# Fitting a nanobody to a YdcF family protein

The surface this nanobody covers is a patch of helices and loops on a YdcF family protein from Bacteroidota, with aromatic, aliphatic and charged side chains. Nothing here is measured in an experiment: the structures and binding effects are all computational predictions.

Target sequence: MIHLIKPGFALMWSGFLYPIFAIFSCAYSSKASKRLYAEAATKKYDVIVVPGVPFEKDKWDHTMKGRIYWAKFLFDQGIAKNIMFSGSAVYTPFVEAKIMALYAEAIGIPKENVLTEEKAEHSTENIYYSYKKAKKLGFETVALASDPFQTKMLRKFTLKKVSPDIDLIPMVMDTVKKIEHLMKDPVIDAKQAYVSNFVSIAKRESFWKRLQGTMGHHINPSAY

Starting nanobody: EVQLVESGGGVVQPGGSLRLSCAASGFTSPPYQMYWYRQAAGIERELIARIFADGRATYVDSVKGRFTISRDNSENTMYLQMNSLRAEDTGLYYCAAVEVDLDLFLSELYWGQGTLVTVSS

Structure prediction before any mutation:
């Protein structure tokens, strides 16, 4: 539900004022995102982890596109040596990590530097499973790169339950919105990511069980 | 307008050497990364070497020890020295370069047209 709730109204009234303050605490500001990027630009990462987004139609949505282009920007500067997209087939029959990898390759990221983590069903699992896979592959330096809302919402879990050495690199959202019209919309072969006999998590699990999953309660420590 | 022009391709015997060049123009600053890709007949284009603006280089395993990538930022030119050439090195060799816009937080990959390398007896 937190992922689906637009931050906006939690703190500004005795009820309205509360949501607005919650918005500011739930996402990195543009200034904070720029500062975190400037710090990351002085470093090198063996891999950046990019959480997946559901693929519902023939075309990526603005969230998926933004995350992939942010990863491309970090990769093209040499800040990230590799990119790991994370996510299974969760709400749709398309494996999210595979879809995002196909798009990343189509916009010019070498396929040799694109990795997938395909077991995660929740955002906490995206970073947990990707970190475990990265360590098994011999990578030492890892960052989490996503939009300002998801990156901030994952901060505590990442630093306390996964590793305190993971850096957070939220995209600069305001600038991305201004230039999105300059970004390409390539055509990919989505059939490569399709899972037959698919059952959506919304049909497999109750709302309360899915909420527990977003808090990391379904993590399998032995998945990698 | 960004342009990449490869040169130096040709026909060579197995065990021979070639030096490829890629002249880059139209970039506002030296490209952050430059690449050599190779495309053999019937195969997808594959990355074979990368070089960063600071001169650090990486290679795929199939060319390590035989190929050396280098760049001259003052002339905006990248090179690929290919030694100990084998028949399987035959293909179309592409230069690629990355332009980064730090004000827009956007990057773009540009391609050359390719130069043909043929390794045959």
């Amino acid at each position: 539900m937190i992922h689906l709730i637009k931050p906006g109204f939690a703190l500004m009234w005795s009820g309205f004022l509360y949501p607005i303050f919650a918005i500011f605490s739930c996402a990195y500001s543009s200034k904070a995102s720029k500062r975190l990027y400037a710090e990351a630009a002085t470093k090198k990462y063996d891999v950046i982890v990019v959480p997946g987004v559901p693929f519902e139609k023939d075309k990526w949505d603005h969230t998926m596109k933004g995350r992939i282009y942010w990863a491309k920007f970090l990769f093209d500067q040499g800040i990230a040596k590799n990119i790991m997209f994370s996510g299974s087939a969760v709400y749709t029959p398309f494996v999210e990590a595979k879809i995002m990898a196909l798009y990343a390759e189509a916009i010019g990221i070498p396929k040799e530097n694109v990795l997938t983590e395909e077991k995660a069903e929740h955002s906490t699992e995206n970073i947990y499973y990707s970190y475990k896979k990265a360590k098994k592959l011999g990578f030492e330096t890892v960052a989490l790169a996503s939009d300002p809302f998801q990156t901030k919402m994952l901060r505590k879990f990442t630093l306390k339950k996964v590793s305190p050495d993971i850096d957070l690199i939220p995209m600069v959202m305001d600038t991305v919105k201004k230039i999105e019209h300059l970004m390409k919309d390539p055509v990919i072969d989505a059939k490569q990511a399709y899972v037959s006999n698919f059952v959506s998590i919304a049909k497999r699990e109750s709302f309360w069980k899915r909420l527990q999953g977003t808090m990391g309660h379904h993590i399998n420590p032995s998945a990698y | 307008e960004v342009q990449l022009v490869e040169s130096g391709g040709g026909v060579v015997q197995p065990g021979g050497s070639l030096r490829l060049s890629c002249a880059a123009s139209g970039f506002t600053s030296p490209p952050y990364q430059m690449y050599w890709y190779r495309q053999a007949a019937g195969i997808e284009r594959e990355l074979i070497a990368r070089i960063f603006a600071d001169g650090r280089a990486t290679y795929v395993d199939s060319v390590k020890g035989r190929f050396t990538i280098s760049r001259d930022n003052s002339e905006n030119t990248m090179y690929l020295q290919m030694n100990s050439l084998r028949a399987e090195d035959t293909g179309l060799y592409y230069c690629a370069a990355v332009e980064v816009d730090l004000d827009l937080f956007l990057s773009e990959l540009y391609w050359g047209q390719g130069t043909l390398v043929t390794v045959s007896s």

Each step applies one or two swaps to the template, meaning the best design so far. Swaps always belong to the binder, whose binding loops are CDR1, CDR2 and CDR3. Residues are numbered sequentially along each chain, without an antibody numbering scheme.

## Step 1: D103E

What is the verdict on D103E? Beneficial, by prediction. This CDR3 residue only grazes target T175, before and after. Glutamate keeps the negative charge and adds a little reach, but the contacts do not explain the gain. The variant becomes the template.

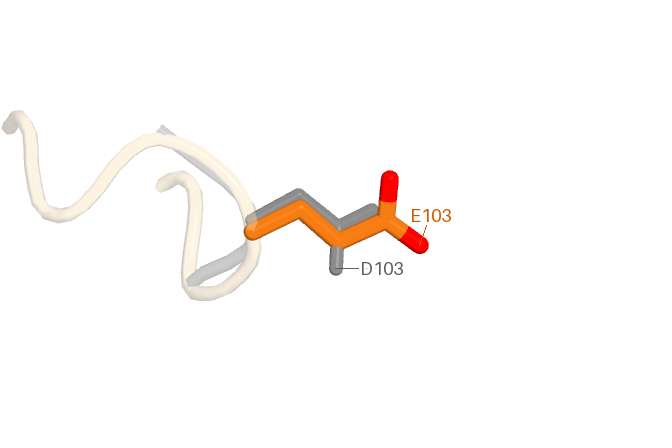
D103E, with the old side chain gray and the new one orange; target residues, blue in these close-ups, are too distant to be drawn here. Here and below, any dashes link polar atoms that lie close in one sampled model; a bond that most other predictions lack is treated as absent in the text.

## Step 2: F105S and S107R

Does the variant with F105S and S107R retain, exceed or fall short of the template's binding? It is predicted to fall far short, so the template stays.

In the template's CDR3, F105 nestles among target Y37, W70, F73, V172 and T175, while S107 hydrogen-bonds to target D76. The variant cannot be placed reliably. Serine probably leaves the hydrophobic patch uncovered, and arginine may be too long to replace the small hydrogen-bond donor. Either could be responsible.

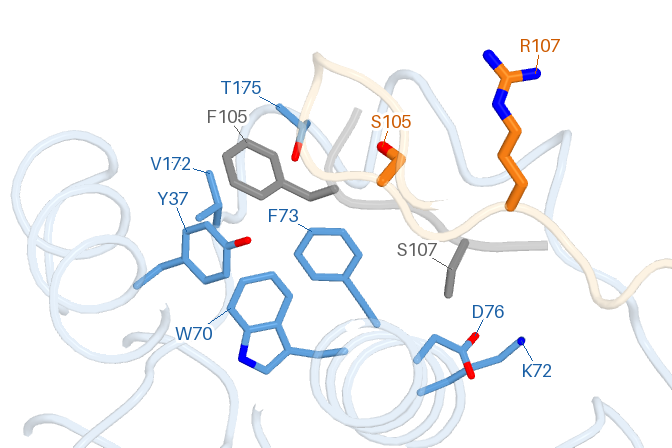
F105S and S107R on the template's pose, with target Y37, W70, F73, D76 and V172.

## Step 3: Y32F and F52R

Is the variant with Y32F and F52R worth pursuing for binding? No, it is predicted to bind far worse and is dropped.

Binder Y32 in CDR1 rests against target Q77, and binder F52 in CDR2 lies over target G78. After the swaps, no dependable complex emerges. Glycine leaves backbone exposed, which may suit a flat ring better than a flexible, charged arginine, although the lost tyrosine hydroxyl could also matter.

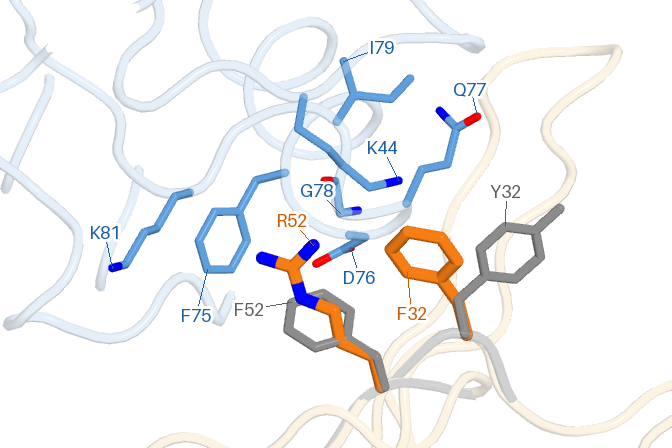
Y32F and F52R on the template's pose, with target K44, Q77, G78 and K81.

## Step 4: L104W and L106M

What impact do L104W and L106M have on binding strength? Predicted strength decreases sharply, and both leucines stay.

In CDR3, L104 meets target I179, and L106 meets target Y69, I179 and L182. The replacements are also hydrophobic, yet the variant has no trustworthy placement. Shape may therefore matter against these helical residues, at one position or both.

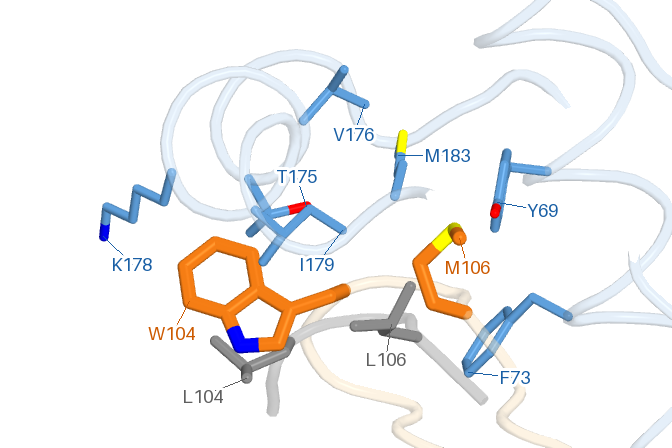
L104W and L106M on the template's pose, with target Y69, F73, I179 and M183.

## Step 5: Y32P and T58E

Is complex formation favoured or disfavoured by Y32P and T58E? Favoured, according to the prediction, and both swaps enter the template.

Proline keeps the tyrosine's contact with target Q77. In CDR2, T58 has no lasting partner, whereas E58 forms a salt bridge with target K81. Elsewhere, the bridge from binder E44 to target K111 disappears. The new charge pair is a plausible source of the gain, but proline may contribute by stiffening CDR1.

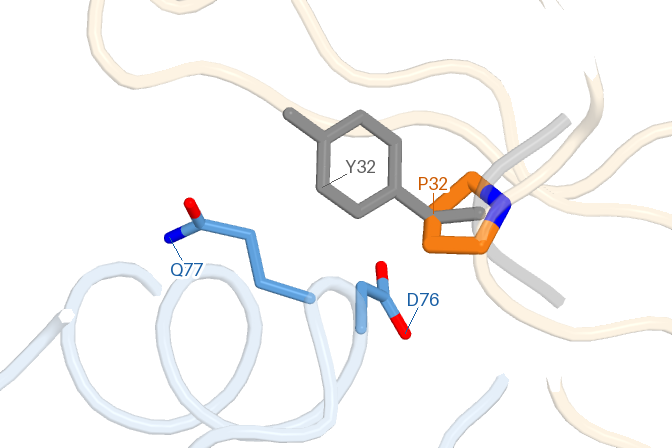
Y32P beside target D76 and Q77.

## Step 6: R50G

Is R50G tolerated without loss of affinity? No, much of the predicted affinity is lost, and the arginine stays.

Binder R50 in CDR2 leans on target F75 and hydrogen-bonds to the backbone of target K81. Glycine has no side chain for either job, which probably explains why the modelled binder finds no convincing position.

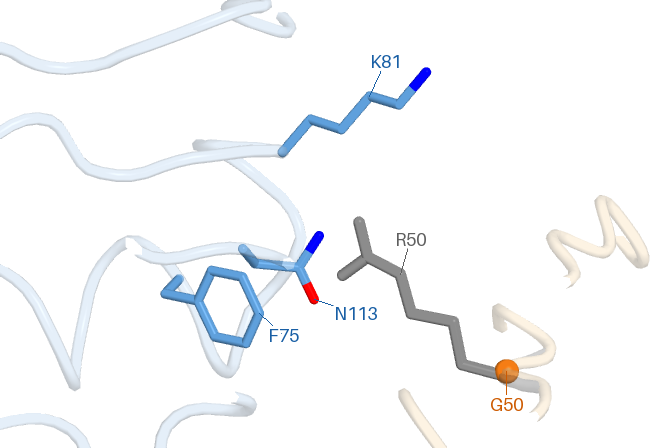
R50G on the template's pose, with target F75, K81 and N113.

## Step 7: V98N and S107K

What is the verdict on V98N with S107K? Strongly detrimental in the prediction, so neither is kept.

In the template, CDR3 residues V98 and S107 both press against target D76, with the serine supplying a hydrogen bond. The variant sits differently, and neither new residue holds a steady contact. Lysine might seem a natural partner for aspartate, but this spot may need a compact fit more than an opposite charge.

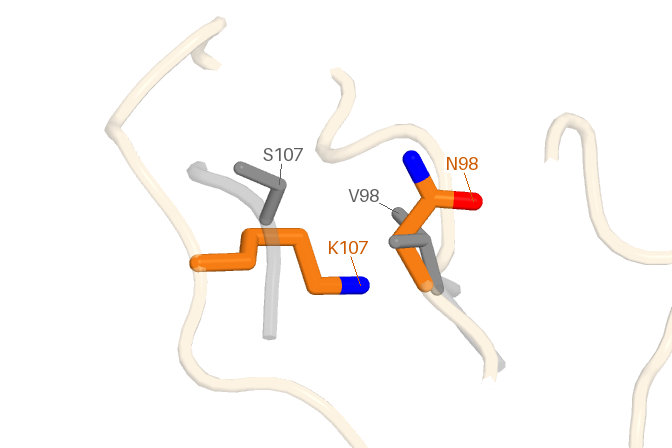
V98N and S107K, with the template laid onto the variant's pose and no target residue near enough to draw.

## Step 8: Q33D

Does the Q33D variant retain, exceed or fall short of the template's binding? Its computed binding falls far short, and the swap is discarded.

Binder Q33 in CDR1 hydrogen-bonds to the backbone of target F75 and D76. With aspartate, the placement becomes uncertain. Unlike an amide, a carboxylate cannot donate hydrogen bonds to backbone carbonyls, and its charge may also repel target D76.

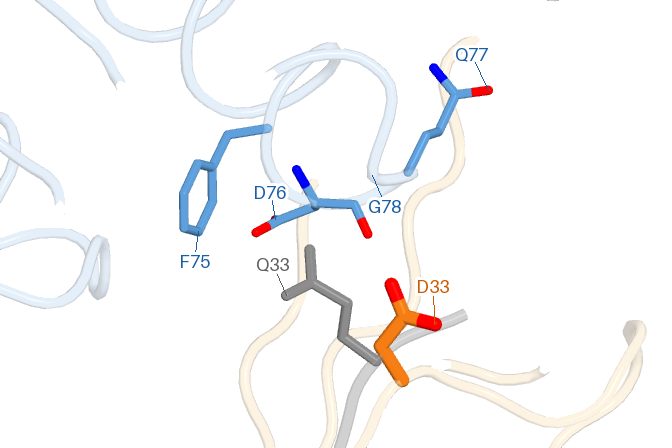
Q33D on the template's pose, with target F75, D76, Q77 and G78.

## Step 9: R50Q and D101G

Are R50Q and D101G worth pursuing for binding? No, the pair is expected to bind far worse, leaving the template unchanged.

Binder R50 engages target F75 and K81, while D101 in CDR3 only brushes target F73. The variant yields no reliable arrangement. Given step 6, losing arginine is the likelier cause, though glycine could also loosen CDR3.

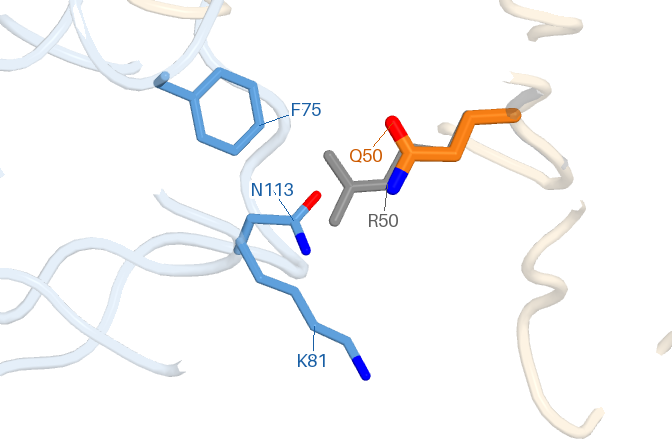
R50Q on the template's pose, with target F75, K81 and N113.

## Step 10: F105I

How does F105I affect binding strength? Predicted strength is essentially unaffected, and the template keeps F105.

Isoleucine holds on to target W70, F73 and V172, trading target Y37 for T175. Binder S107 gains hydrogen bonding to target K72, while binder Q33 loses its bond to the target D76 backbone and binder R56 approaches the like-charged target K81. These shifts may offset one another, and an aromatic ring appears dispensable here.

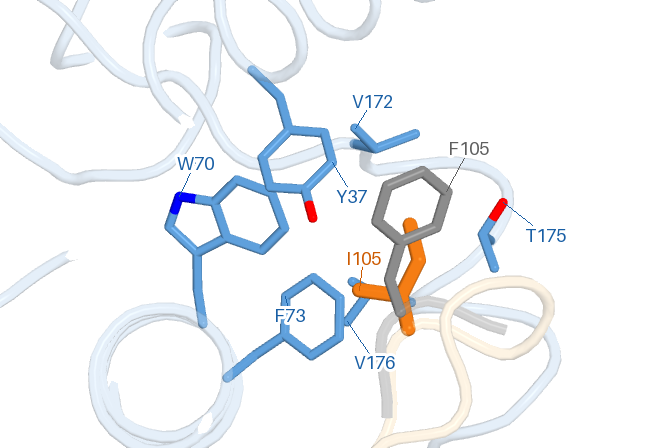
F105I among target Y37, W70, F73, V172 and T175.

## Step 11: Q33R and E58F

Do Q33R and E58F favour or disfavour complex formation? They strongly disfavour it in the prediction, and neither carries forward.

Binder R33 still bonds to the target backbone, now at F75 and A80 instead of F75 and D76. Binder F58 has no steady partner, so the salt bridge to target K81 is gone. Binder R50 also leaves target F75 and K81 for N113, and binder Y35 parts from target P110. Both the missing charge pair and this rearrangement may contribute.

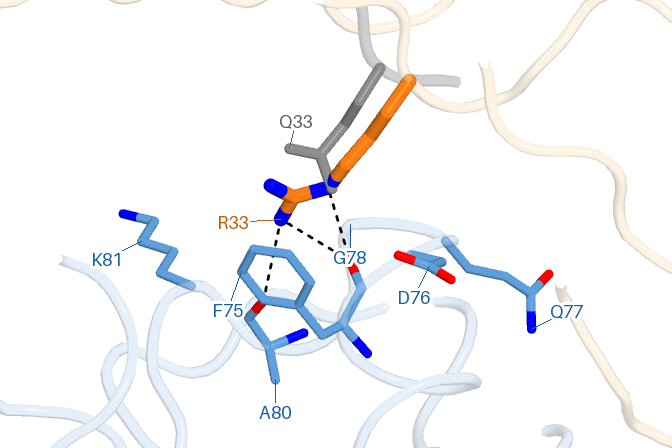
Q33R beside target F75, D76, A80 and K81.

## Step 12: F105R and L109I

Are F105R and L109I tolerated without loss of affinity? No, modelled affinity drops steeply, and the template stands.

Binder F105 occupies the patch around target W70 and F73, while L109 in CDR3 touches target G108. The variant has no credible placement. Burying arginine's charge among hydrophobic residues is probably costly, though its effect cannot be separated from that of L109I.

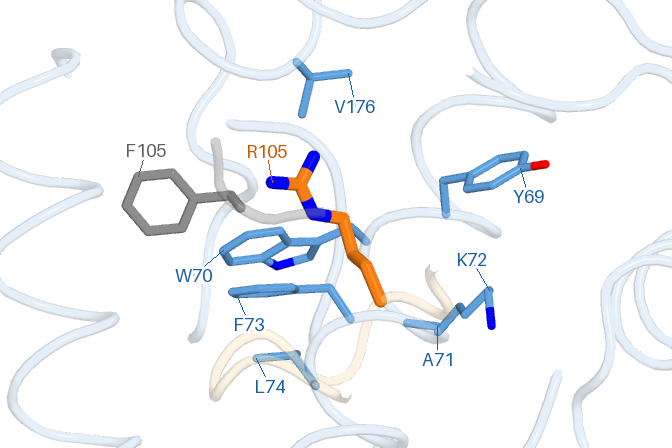
F105R on the template's pose, with target Y69, W70, F73 and V176.

## Step 13: R56D and E108R

What is the verdict on R56D with E108R? Beneficial, as computed, and the variant becomes the template.

Binder R56 in CDR2 holds a positive charge near target K44. Aspartate replaces that likely repulsion with salt bridges to target K44 and K81, and binder D54 now pairs with target K44 too. In CDR3, E108 skims target D76, whereas R108 has no stable contact. Some packing against target G108, P110 and E112 is lost. Better charge matching probably drives the gain, although the swaps are not tested apart.

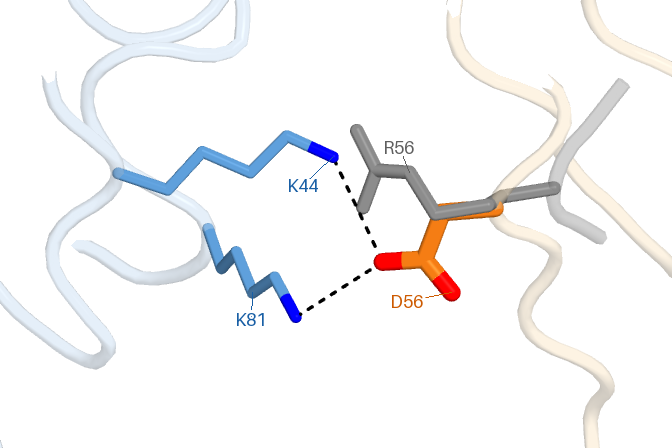
R56D with target K44 and K81.

## Step 14: Q33N and F105W

With Q33N and F105W, does binding match, exceed or fall short of the template's? It is predicted to fall short, so both are set aside.

Binder N33 preserves the backbone bonds to target F75 and D76 but loses glutamine's contact with target G78. Binder W105 stays in the hydrophobic patch, exchanging target K34 for T175. The shorter amide, the larger ring or both may fit less well.

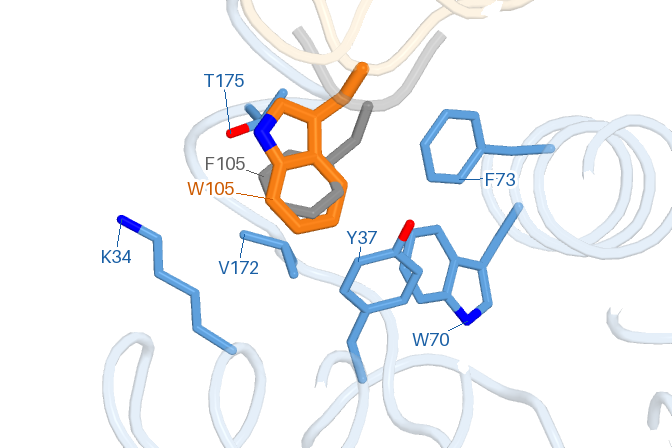
F105W among target K34, Y37, W70, F73, V172 and T175.

## Step 15: D101E

Is D101E worth pursuing? Not for binding, which is predicted to be about unchanged, so the template keeps D101. Either acid makes only glancing contact with target F73, and binder L106 loses touch with target L182 at no evident cost.

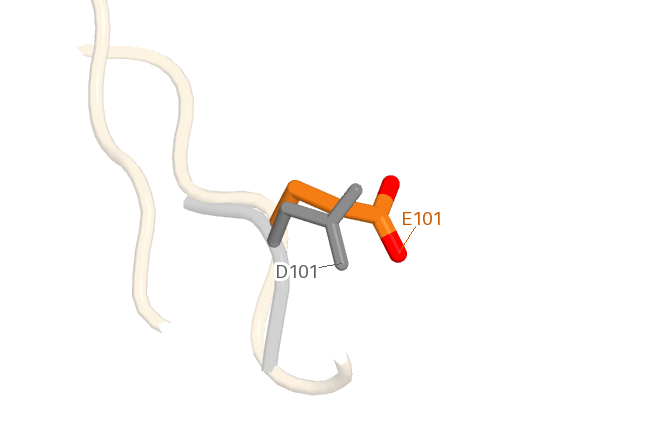
D101E, with no target residue close enough to draw.

## The best design

The design from step 13 ranks best overall. It carries Y32P, R56D, T58E, D103E and E108R, has a confidently modelled interface, and is predicted to bind far better than the start.

Its sequence: EVQLVESGGGVVQPGGSLRLSCAASGFTSPPPQMYWYRQAAGIERELIARIFADGDAEYVDSVKGRFTISRDNSENTMYLQMNSLRAEDTGLYYCAAVEVDLELFLSRLYWGQGTLVTVSS

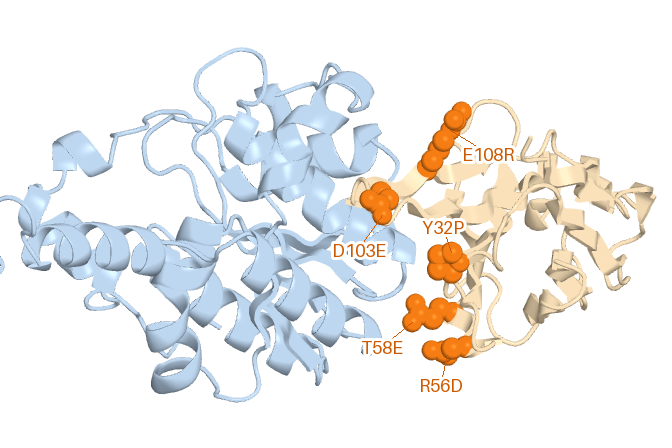
The whole complex, with the target pale blue, the binder pale orange and the side chains that differ from the start as orange spheres.

## What this target wants

The predictions favour acidic side chains at binder positions 54, 56 and 58, facing target K44 and K81. Along target F75 to G78, they favour binder Q33 for backbone hydrogen bonds and binder R50 for both packing and bonding. The best design also keeps F52 over target G78, and compact V98 and S107 against target D76.

The patch around target W70, F73 and V172 appears to want a hydrophobic residue at binder position 105, with phenylalanine and isoleucine faring alike. Binder leucines 104 and 106 cover the neighbouring surface around target I179.

The predictions argue most directly against glycine at binder position 50 and aspartate at 33. With less certainty, because the evidence comes from paired swaps, they also discourage polar or charged residues at 105, long basic ones at 107, and reshaping the leucine pair.